# An antibody Fv against a trypsin inhibitor from Syngnathinae

The target was a ClTI-1-like trypsin inhibitor from Syngnathinae, and the sequence used may represent only one domain of the protein.

Target sequence: MKLLVLFTSILLLAVTTQQVGAQSPGNEIEPACENYGTFCPKILNPVCGSDGQTYDNECILCQINGLKNTHVKVAHKGMCDP

Starting antibody Fv, with its heavy-chain and light-chain variable domains: VH: QVQLQESGPGLVKPSETLSLTCTVSGGSIDYSGYYWGWIRQPPGKGLEWIGSIDYTGPTYYNPSLKSRVTISVDTSKNQFSLKMNSMTAADTAVYYCARAIKFITSAFSGGPPPIFNYWGQGTLVTVSS VL: QSALTQPPSVSGAPGQRVAISCTGSSANIGDEDSFHWYQQLPRTAPKLLIYGGNLRASGVPDRFSGSQSGTSASLVITGLQPEDEADYFCQSYDDSDDSVVFGTGTKVTVL

Computed backbone of the complex, before any changes:
């Protein structure tokens, strides 16, 4: 009983640390790409992508994802290094 | 915090070459999200962009200065530099180094002009015999 | 050398409103969301204030606002404070030669 509990606790810690590392950072948001057509407006409303790059606006982030077959998410609104 | 510090001579003789270095600390110069630029300001006057460099090599120069300006990067020292040949009294100014945000825009159009959001303190360069 | 034209100086009493214009000389200067503004306090480096015509940089109070139309831009300071006494520069881009262009600068004096 006590030895079995010790083994399960060690396994849970290993799994949770691995999952926590794979799931951070938790603040990234899926871009709302369904709201955009083929062309993006030339409007500066920056977003910081999960790739660390600053995009002119969310529409441009979505367009680049489509063109390059990437899955960049929105890390936050604004420039990456405000 | 990213910090930029200019270094180089404060006095240059006419016709000689100015050489300035900007040391970047608190951040890395070999990151693709930025341009690194030089801007000058004659005493009591406005700002003049000299040029900018992407750390991967492409340089962009003020057309009126291009013939005598070279900007380079040394990623191993986390530095970028300005050389300006044929200095005259009209080149007396405070010289700033600055970091600009690079914007990812449409694949088929240019982006907004660079936004210089970090500046060095500036260094006065006087051209005098 | 191309420049954006600004008034050399404007002044106001504390609490008042001042506006600074920035005018490009041709259609080659700037397009939508291409104007930036910098504040330069005495004996210091410029600091980013407004970008993309109307977006405030981090930590900039909302009494600072910007707008642009065509090849012109405007910076407005409401509720003028003594610490707003500084030089202000607009910035844009000259499409004809792919260059960064700064305005001539405006000194704001708080009376």
């Amino acid at each position: 009983m006590k030895l079995l509990v010790l083994f399960t606790s060690i396994l849970l810690l290993a799994v949770t640390t691995q999952q926590v590392g794979a799931q951070s950072p938790g603040n990234e948001i899926e871009p709302a790409c369904e709201n955009y057509g083929t062309f993006c407006p030339k409007i500066l409303n920056p977003v910081c992508g999960s790739d660390g790059q600053t995009y002119d606006n969310e529409c441009i982030l979505c367009q680049i994802n489509g063109l390059k077959n990437t899955h960049v998410k929105v890390a936050h609104k604004g420039m990456c290094d405000p | 915090q990213v910090q930029l510090q200019e270094s180089g001579p404060g006095l240059v003789k006419p016709s000689e070459t100015l050489s300035l270095t900007c040391t970047v600390s608190g951040g890395s110069i070999d990151y693709s999200g930025y341009y690194w630029g030089w801007i000058r300001q004659p005493p009591g006057k406005g700002l003049e962009w000299i040029g900018s460099i992407d750390y991967t090599g492409p340089t962009y120069y003020n057309p009126s200065l291009k013939s005598r300006v070279t900007i380079s990067v040394d990623t191993s020292k986390n530095q970028f530099s300005l050389k300006m040949n044929s200095m005259t009294a009209a080149d007396t100014a405070v010289y700033y180094c600055a970091r600009a945000i690079k914007f990812i825009t449409s694949a088929f159009s240019g982006g907004p002009p660079p936004i210089f959001n970090y500046w060095g303190q500036g260094t006065l360069v006087t051209v005098s015999s | 050398q191309s420049a954006l034209t600004q008034p050399p100086s404007v002044s106001g009493a504390p609490g008042q409103r001042v506006a600074i214009s920035c005018t490009g000389s041709s259609a080659n200067i700037g397009d939508e969301d291409s104007f930036h503004w910098y504040q330069q306090l005495p004996r210091t480096a410029p600091k980013l204030l407004i970008y993309g015509g109307n977006l405030r940089a981090s930590g900039v109070p909302d009494r600072f606002s910007g707008s642009q139309s065509g090849t012109s831009a405007s910076l407005v300071i409401t509720g003028l404070q003594p610490e707003d006494e500084a030089d202000y520069f607009c910035q844009s881009y000259d499409d004809s030669d792919d260059s960064v262009v700064f305005g001539t600068g405006t000194k704001v004096t708080v009376l």

The site on the target comprised a strand from Gly52 to Tyr55, a helix face bearing Ile60, Gln63, Ile64 and Leu67, and the surrounding loops. These loops supplied both nonpolar residues (Leu44, Pro46 and Met79) and acidic ones (Asp56 and Asp81). Numbering here runs sequentially along each chain and follows no antibody convention.

All structures and binding effects described here were computed, and none was measured. Each design was made from, and compared with, the best one so far, called the template.

## The target strand and the rim of the site

The first design carried light-chain G30E, in CDR-L1, where Gly30 had no consistent contact with the target. In the prediction, G30E appeared roughly neutral for binding, and it was not kept. Glu30 found no lasting partner either, which suggested that the added charge faced solvent.

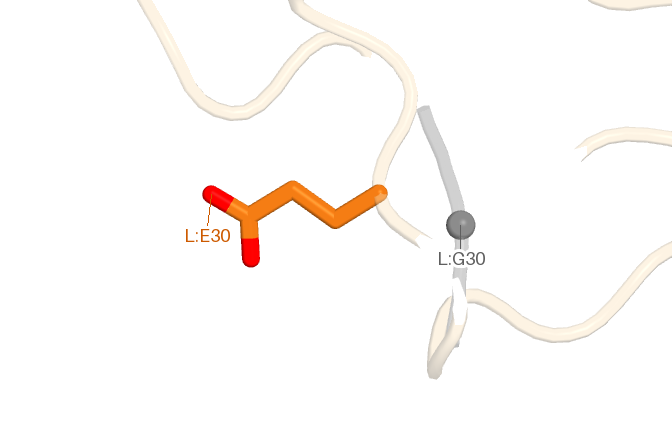
Light-chain G30E, with the old side chain in gray and the new in orange; target residues, blue in the close-ups, were too distant to be drawn here. Dashes in these pictures mark polar contacts in a single prediction; the text follows the consensus of the predictions, so the two can differ.

The next design combined heavy-chain S32K and I104L. Ser32, in CDR-H1, had hydrogen-bonded to target Gln53. Ile104, in CDR-H3, had formed backbone-to-backbone hydrogen bonds with target Thr54 and Asp56 while resting against Thr54 and Tyr55. The pair was a predicted loss for binding and was dropped. The variant could not be placed reliably on the target. A long lysine might have spoiled a short polar contact, or leucine might have fitted the strand less well, but the two effects could not be separated.

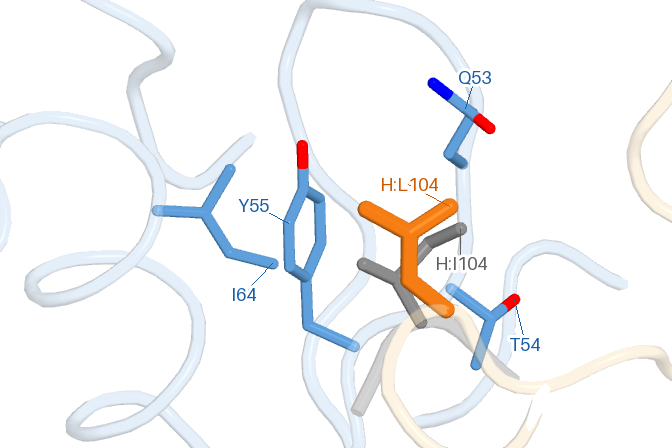
Heavy-chain I104L beside target Gln53, Thr54, Tyr55 and Ile64.

Heavy-chain A107I enlarged a CDR-H3 residue that had only grazed Gln63, Ile64 and Leu67 on the target helix. The model pointed to little or no change in affinity, so the template stayed as it was. Ile107 did pack against Leu67, but a nonpolar contact at the rim probably buried too little surface to matter.

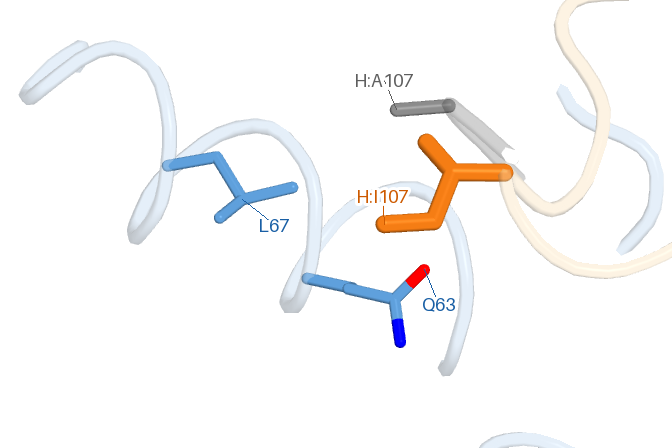
Heavy-chain A107I with target Gln63 and Leu67.

## The surface around target Leu44 and Met79

Heavy-chain F103A was tried together with light-chain D31K. Phe103, in CDR-H3, had lain across target Leu44, Pro46, Thr54, Asp56 and Met79, and Asp31, in CDR-L1, had formed a salt bridge with target Lys42. The result was much poorer predicted binding, and neither mutation was retained. No trustworthy arrangement of the complex emerged. Alanine removed a broad aromatic surface, and lysine put a positive charge where a negative one had met Lys42, so either could have contributed.

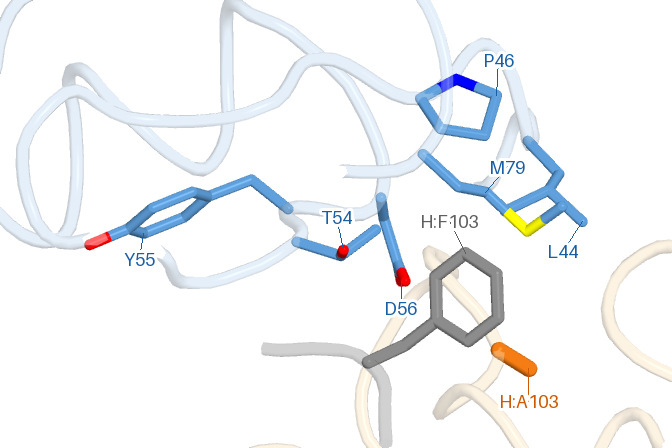
Heavy-chain F103A, overlaid on the template's pose, among target Leu44, Pro46, Thr54, Asp56 and Met79.

Light-chain Y51M altered a framework residue whose ring had rested on target Pro46 and Met79. This mutation was predicted to disfavor binding, and Tyr51 stayed. The position of the variant on the target was uncertain. Methionine is nonpolar but flexible, and it plausibly could not replace the flat, rigid surface of the ring.

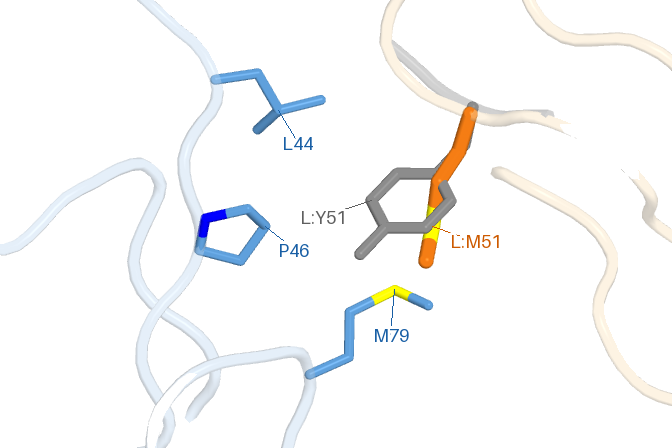
Light-chain Y51M, superposed on the template's pose, with target Leu44, Pro46 and Met79.

Another design paired heavy-chain S106G with light-chain L55K. Ser106, in CDR-H3, had brushed target Ile60 and Gln63, while Leu55, in CDR-L2, had packed against target Leu44. By the model's account, the pair appeared to strengthen binding, and this design became the template.

Gly106 made no persistent contact, whereas Lys55 hydrogen-bonded to the backbone of Leu44. Target Asp56 gained a hydrogen bond from the backbone of heavy-chain Thr105 and packing from heavy-chain Pro112. Meanwhile, heavy-chain Ile104 gave up its backbone bond with Asp56 and its packing on target Thr54. Lysine can reach an exposed carbonyl, and glycine may have let the loop settle differently, but neither mutation was tested alone.

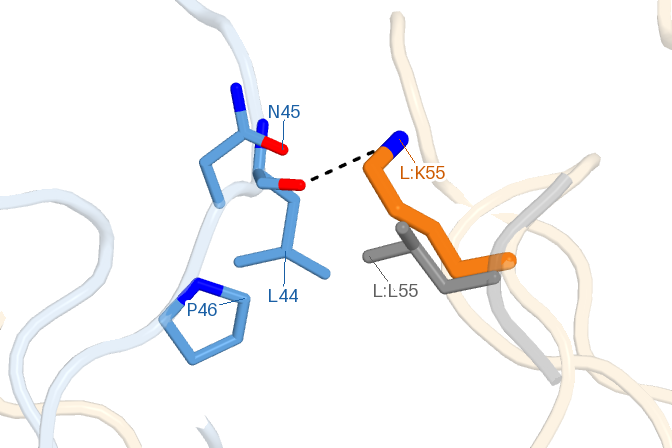
Light-chain L55K next to target Leu44, Asn45 and Pro46.

On this template, heavy-chain I101V shortened a CDR-H3 side chain that had sat against target Thr54 and Met79. I101V was a loss for modelled binding and was set aside. Val101 still touched both residues. Elsewhere, heavy-chain Ile104 recovered its backbone bond with target Asp56 but left Gln53, heavy-chain Thr105 lost its backbone bond to Asp56, and light-chain Lys55 picked up packing on target Asn45. With one carbon fewer, valine probably filled the same space less completely.

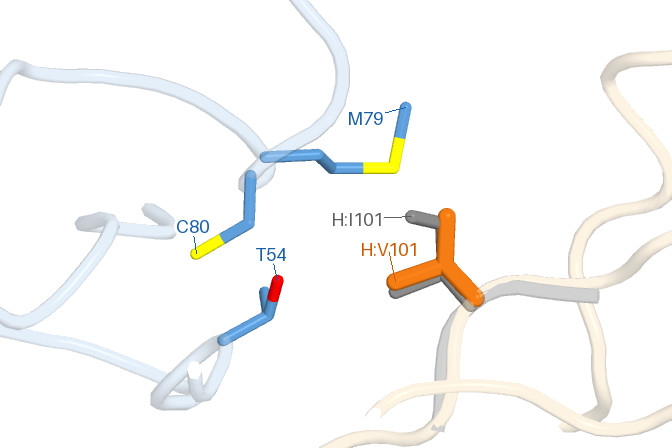
Heavy-chain I101V with target Thr54, Met79 and Cys80.

Heavy-chain F103Y added a hydroxyl to the ring that, in this template, contacted target Leu44, Pro46, Thr54 and Asp56. The prediction flagged a large loss of affinity, so Phe103 remained. No dependable pose was found. A buried hydroxyl needs both room and a hydrogen-bond partner, and this largely nonpolar patch may have offered neither.

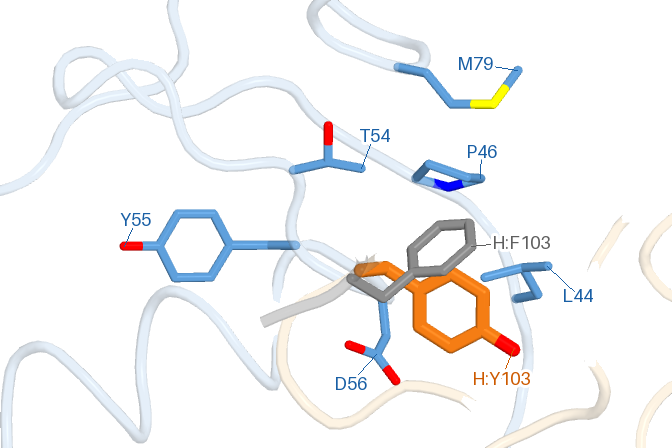
Heavy-chain F103Y among target Leu44, Pro46, Thr54, Asp56 and Met79.

## CDR-H3 along the strand and target Asp56

Heavy-chain I104L was then made alone. Ile104 had packed against target Gln53, Tyr55 and Ile64 and shared a backbone hydrogen bond with Thr54. The outcome was poorer predicted binding, and isoleucine was kept. Leu104 preserved all of these contacts, so they did not explain the difference. One possibility was that isoleucine, being branched at its beta carbon, better supported the extended backbone needed for strand pairing.

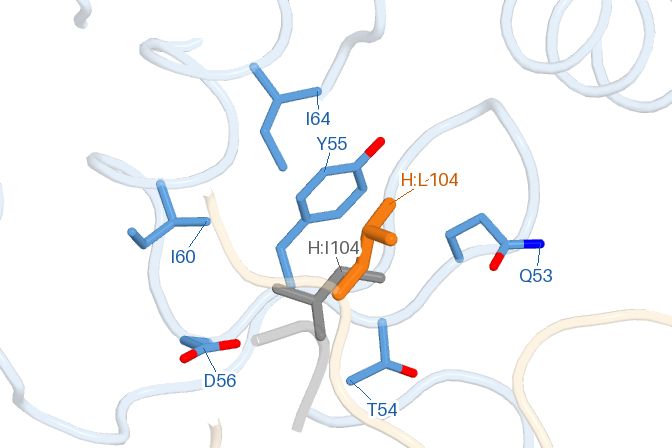
Heavy-chain I104L against target Gln53, Thr54, Tyr55, Asp56, Ile60 and Ile64.

Heavy-chain K102S and T105Y came together. Lys102 had made only marginal contact with target Thr54. Thr105 had hydrogen-bonded to target Asp56 through both backbone and side chain, and had packed against Asp56 and Ile60. These mutations were predicted to disfavor binding strongly and were discarded. The complex could not be modelled with confidence. Tyrosine may have been too bulky for threonine's place, although a contribution from K102S could not be excluded.

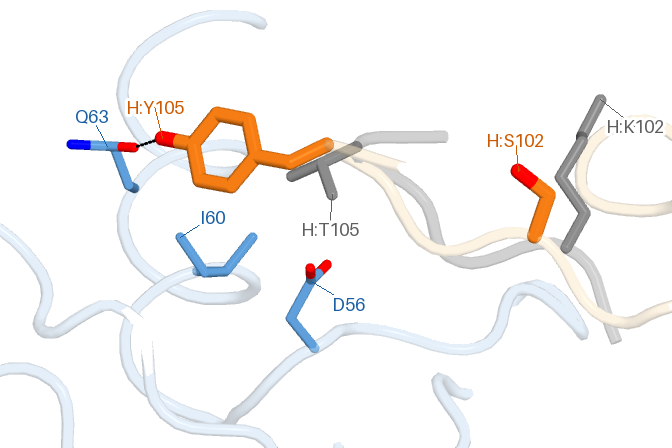
Heavy-chain T105Y and K102S with target Asp56, Ile60 and Gln63.

Heavy-chain T105N offered an amide in place of the hydroxyl and methyl that had faced target Asp56 and Ile60. In the calculation, T105N appeared to weaken binding, and the template was unchanged. Asn105 kept only the backbone hydrogen bond to Asp56. Its amide likely could not donate to the carboxylate from the position that a short hydroxyl had occupied.

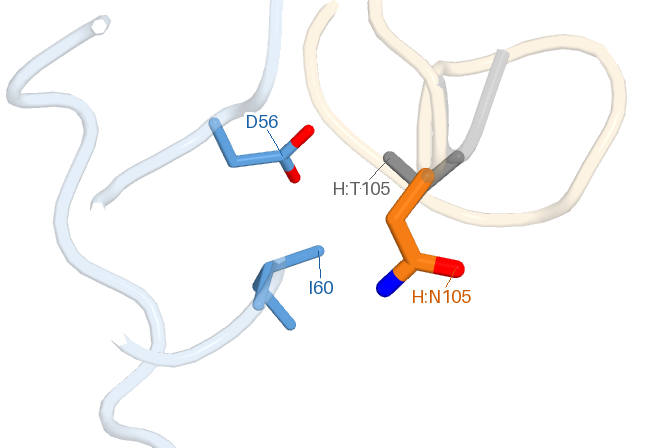
Heavy-chain T105N beside target Asp56 and Ile60.

Heavy-chain K102P changed the residue that had merely skimmed target Thr54. It was a large predicted loss for binding and was not adopted. The model gave no reliable placement for this variant. Proline restricts backbone angles and lacks an amide hydrogen, so it may have distorted the loop between heavy-chain Ile101 and Phe103. Lysine itself might also have mattered near this acidic site, since both designs that removed it fared badly.

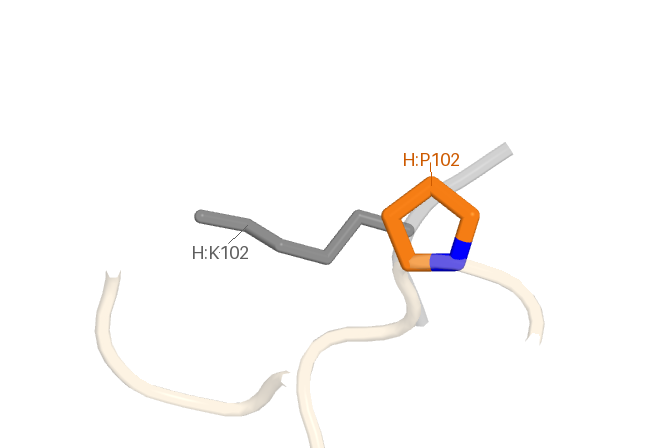
Heavy-chain K102P, with no target residue near enough to be drawn.

## The base and tip of CDR-H3 and their neighbors

Heavy-chain I115V trimmed a residue near the base of CDR-H3 that had packed against target Met79. The model signalled a gain in affinity, and this design became the template. Val115 scarcely reached Met79, and the antibody shifted on the target. Heavy-chain Ile104 regained its packing on target Thr54 and its backbone bond with Asp56. In exchange, heavy-chain Phe103 lost contact with target Pro46 and Asp56, and heavy-chain Thr105 lost its backbone bond to Asp56. The smaller side chain may have allowed the loop to seat better along the strand.

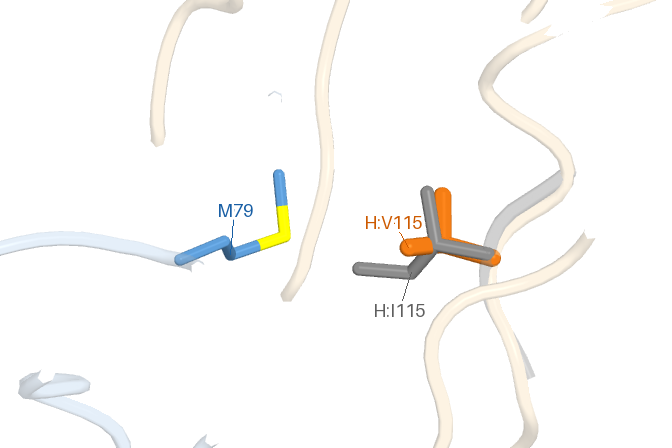
Heavy-chain I115V near target Met79, with the previous binder overlaid on the new pose.

Heavy-chain T105D replaced a threonine that still hydrogen-bonded to target Asp56 and packed against it. Computed binding came out poorer, and the mutation was rejected. Asp105 sat close to Asp56, where the two negative charges probably repelled each other. Heavy-chain Arg99 and Asn117 also lost hydrogen bonds to the backbone of target Asp81, and light-chain Tyr51 lost its packing on target Leu44.

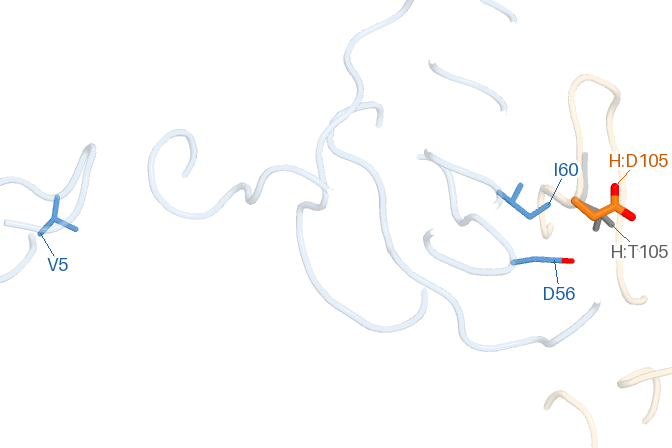
Heavy-chain T105D with target Val5, Asp56 and Ile60.

Heavy-chain T105S removed the methyl group from the same threonine beside target Asp56. This mutation was predicted to favor binding, and it entered the template. Ser105 kept the hydrogen bond to Asp56 without the packing, while heavy-chain Arg99 and Asn117 lost their bonds to the backbone of target Asp81. These changes did not account for a gain. The hydroxyl was apparently the useful part, and serine may have oriented it more freely.

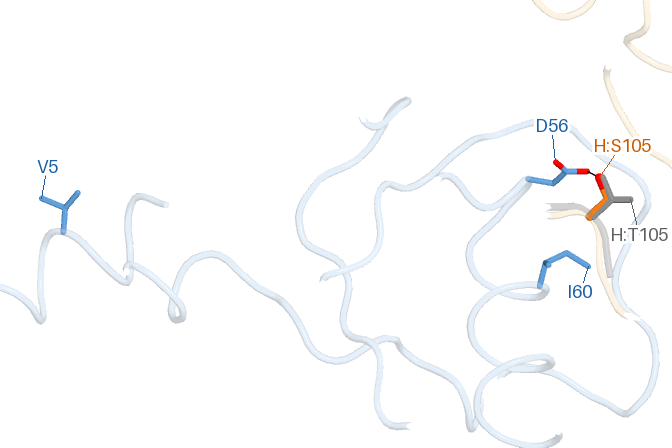
Heavy-chain T105S with target Val5, Asp56 and Ile60.

Heavy-chain G33L was combined with heavy-chain I104L. Gly33, in CDR-H1, had lightly touched target Gly52 and Gln53. Ile104 had paired with the backbone of target Thr54 and Asp56 and packed against Thr54 and Tyr55. In the prediction, the combination appeared to compromise binding severely, and it was dropped. Leu33 packed against Gln53, but Leu104 retained only a backbone hydrogen bond to Asp56. Bulk at position 33 may have crowded the strand and compounded the cost of I104L, although G33L was never tested alone.

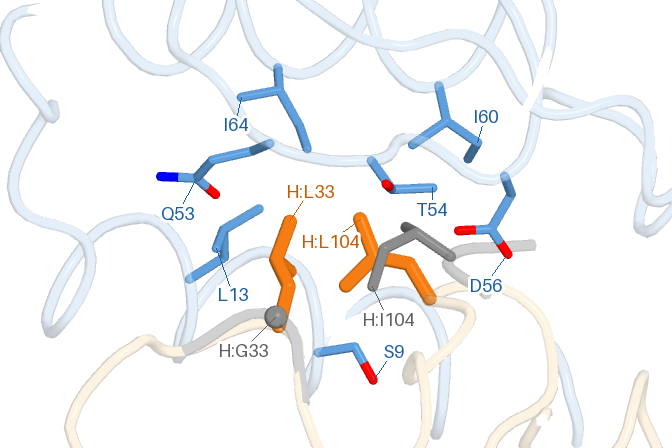
Heavy-chain I104L and G33L near target Gln53, Thr54, Asp56, Ile60 and Ile64, with the previous binder overlaid on the new pose.

Heavy-chain Y118E was paired with light-chain Y51L. Tyr118, at the end of CDR-H3, had hydrogen-bonded to the backbone of target Pro82, and Tyr51 had rested on target Leu44 and Met79. The pair was a large loss for predicted binding, and both tyrosines stayed. Glu118 lay near the like charge of target Asp81. Leu51 still touched Leu44 and Met79, but light-chain Asp33 and Lys55 lost their packing and hydrogen bond, respectively, with Leu44. Charge repulsion and a loosened light-chain contact were both plausible causes.

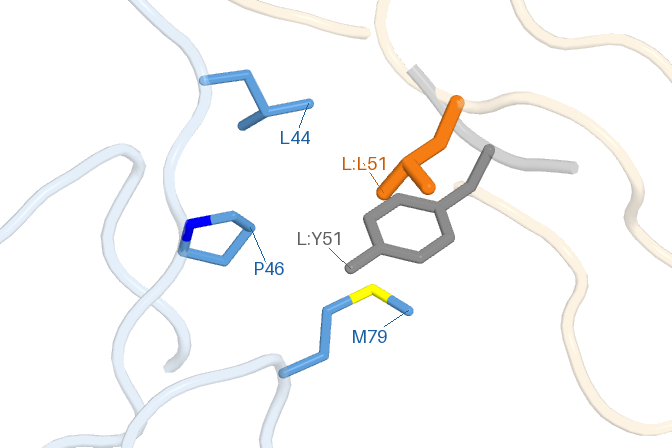
Light-chain Y51L with target Leu44, Pro46 and Met79.

## The interface as a whole

The best design carried heavy-chain T105S, S106G and I115V with light-chain L55K. Its predicted binding was far better than that of the starting antibody, and its interface was modelled with moderate confidence.

Final sequence: VH: QVQLQESGPGLVKPSETLSLTCTVSGGSIDYSGYYWGWIRQPPGKGLEWIGSIDYTGPTYYNPSLKSRVTISVDTSKNQFSLKMNSMTAADTAVYYCARAIKFISGAFSGGPPPVFNYWGQGTLVTVSS VL: QSALTQPPSVSGAPGQRVAISCTGSSANIGDEDSFHWYQQLPRTAPKLLIYGGNKRASGVPDRFSGSQSGTSASLVITGLQPEDEADYFCQSYDDSDDSVVFGTGTKVTVL

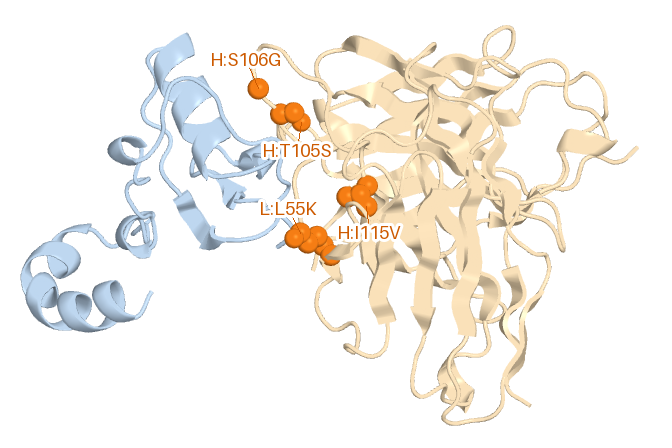
The whole final complex, with the target in pale blue, the binder in pale orange and the side chains that differ from the start as orange spheres.

The predictions favored a CDR-H3 that paired its backbone with target Thr54 and Asp56, with isoleucine preferred over leucine at heavy-chain 104. Around target Leu44, Thr54 and Met79, they favored closely fitted packing from heavy-chain Ile101 and Phe103 and the ring of light-chain Tyr51. Target Asp56 was best served by a small hydroxyl at heavy-chain 105, with serine ahead of threonine.

Polar contacts surrounded this core in the final model. Heavy-chain Arg99 and Asn117 met target Asp81, and heavy-chain Ser32 met Gln53. Heavy-chain Tyr34 and Tyr118 bonded to the target backbone at Cys80 and Pro82. The predictions also preferred the smaller valine at heavy-chain 115 and, as a pair, heavy-chain Gly106 with light-chain Lys55.

They argued against acidic side chains near target Asp56 and, less certainly, Asp81. On the heavy chain, they also disfavored proline at 102, an added hydroxyl at 103 and the larger side chains tried at 105.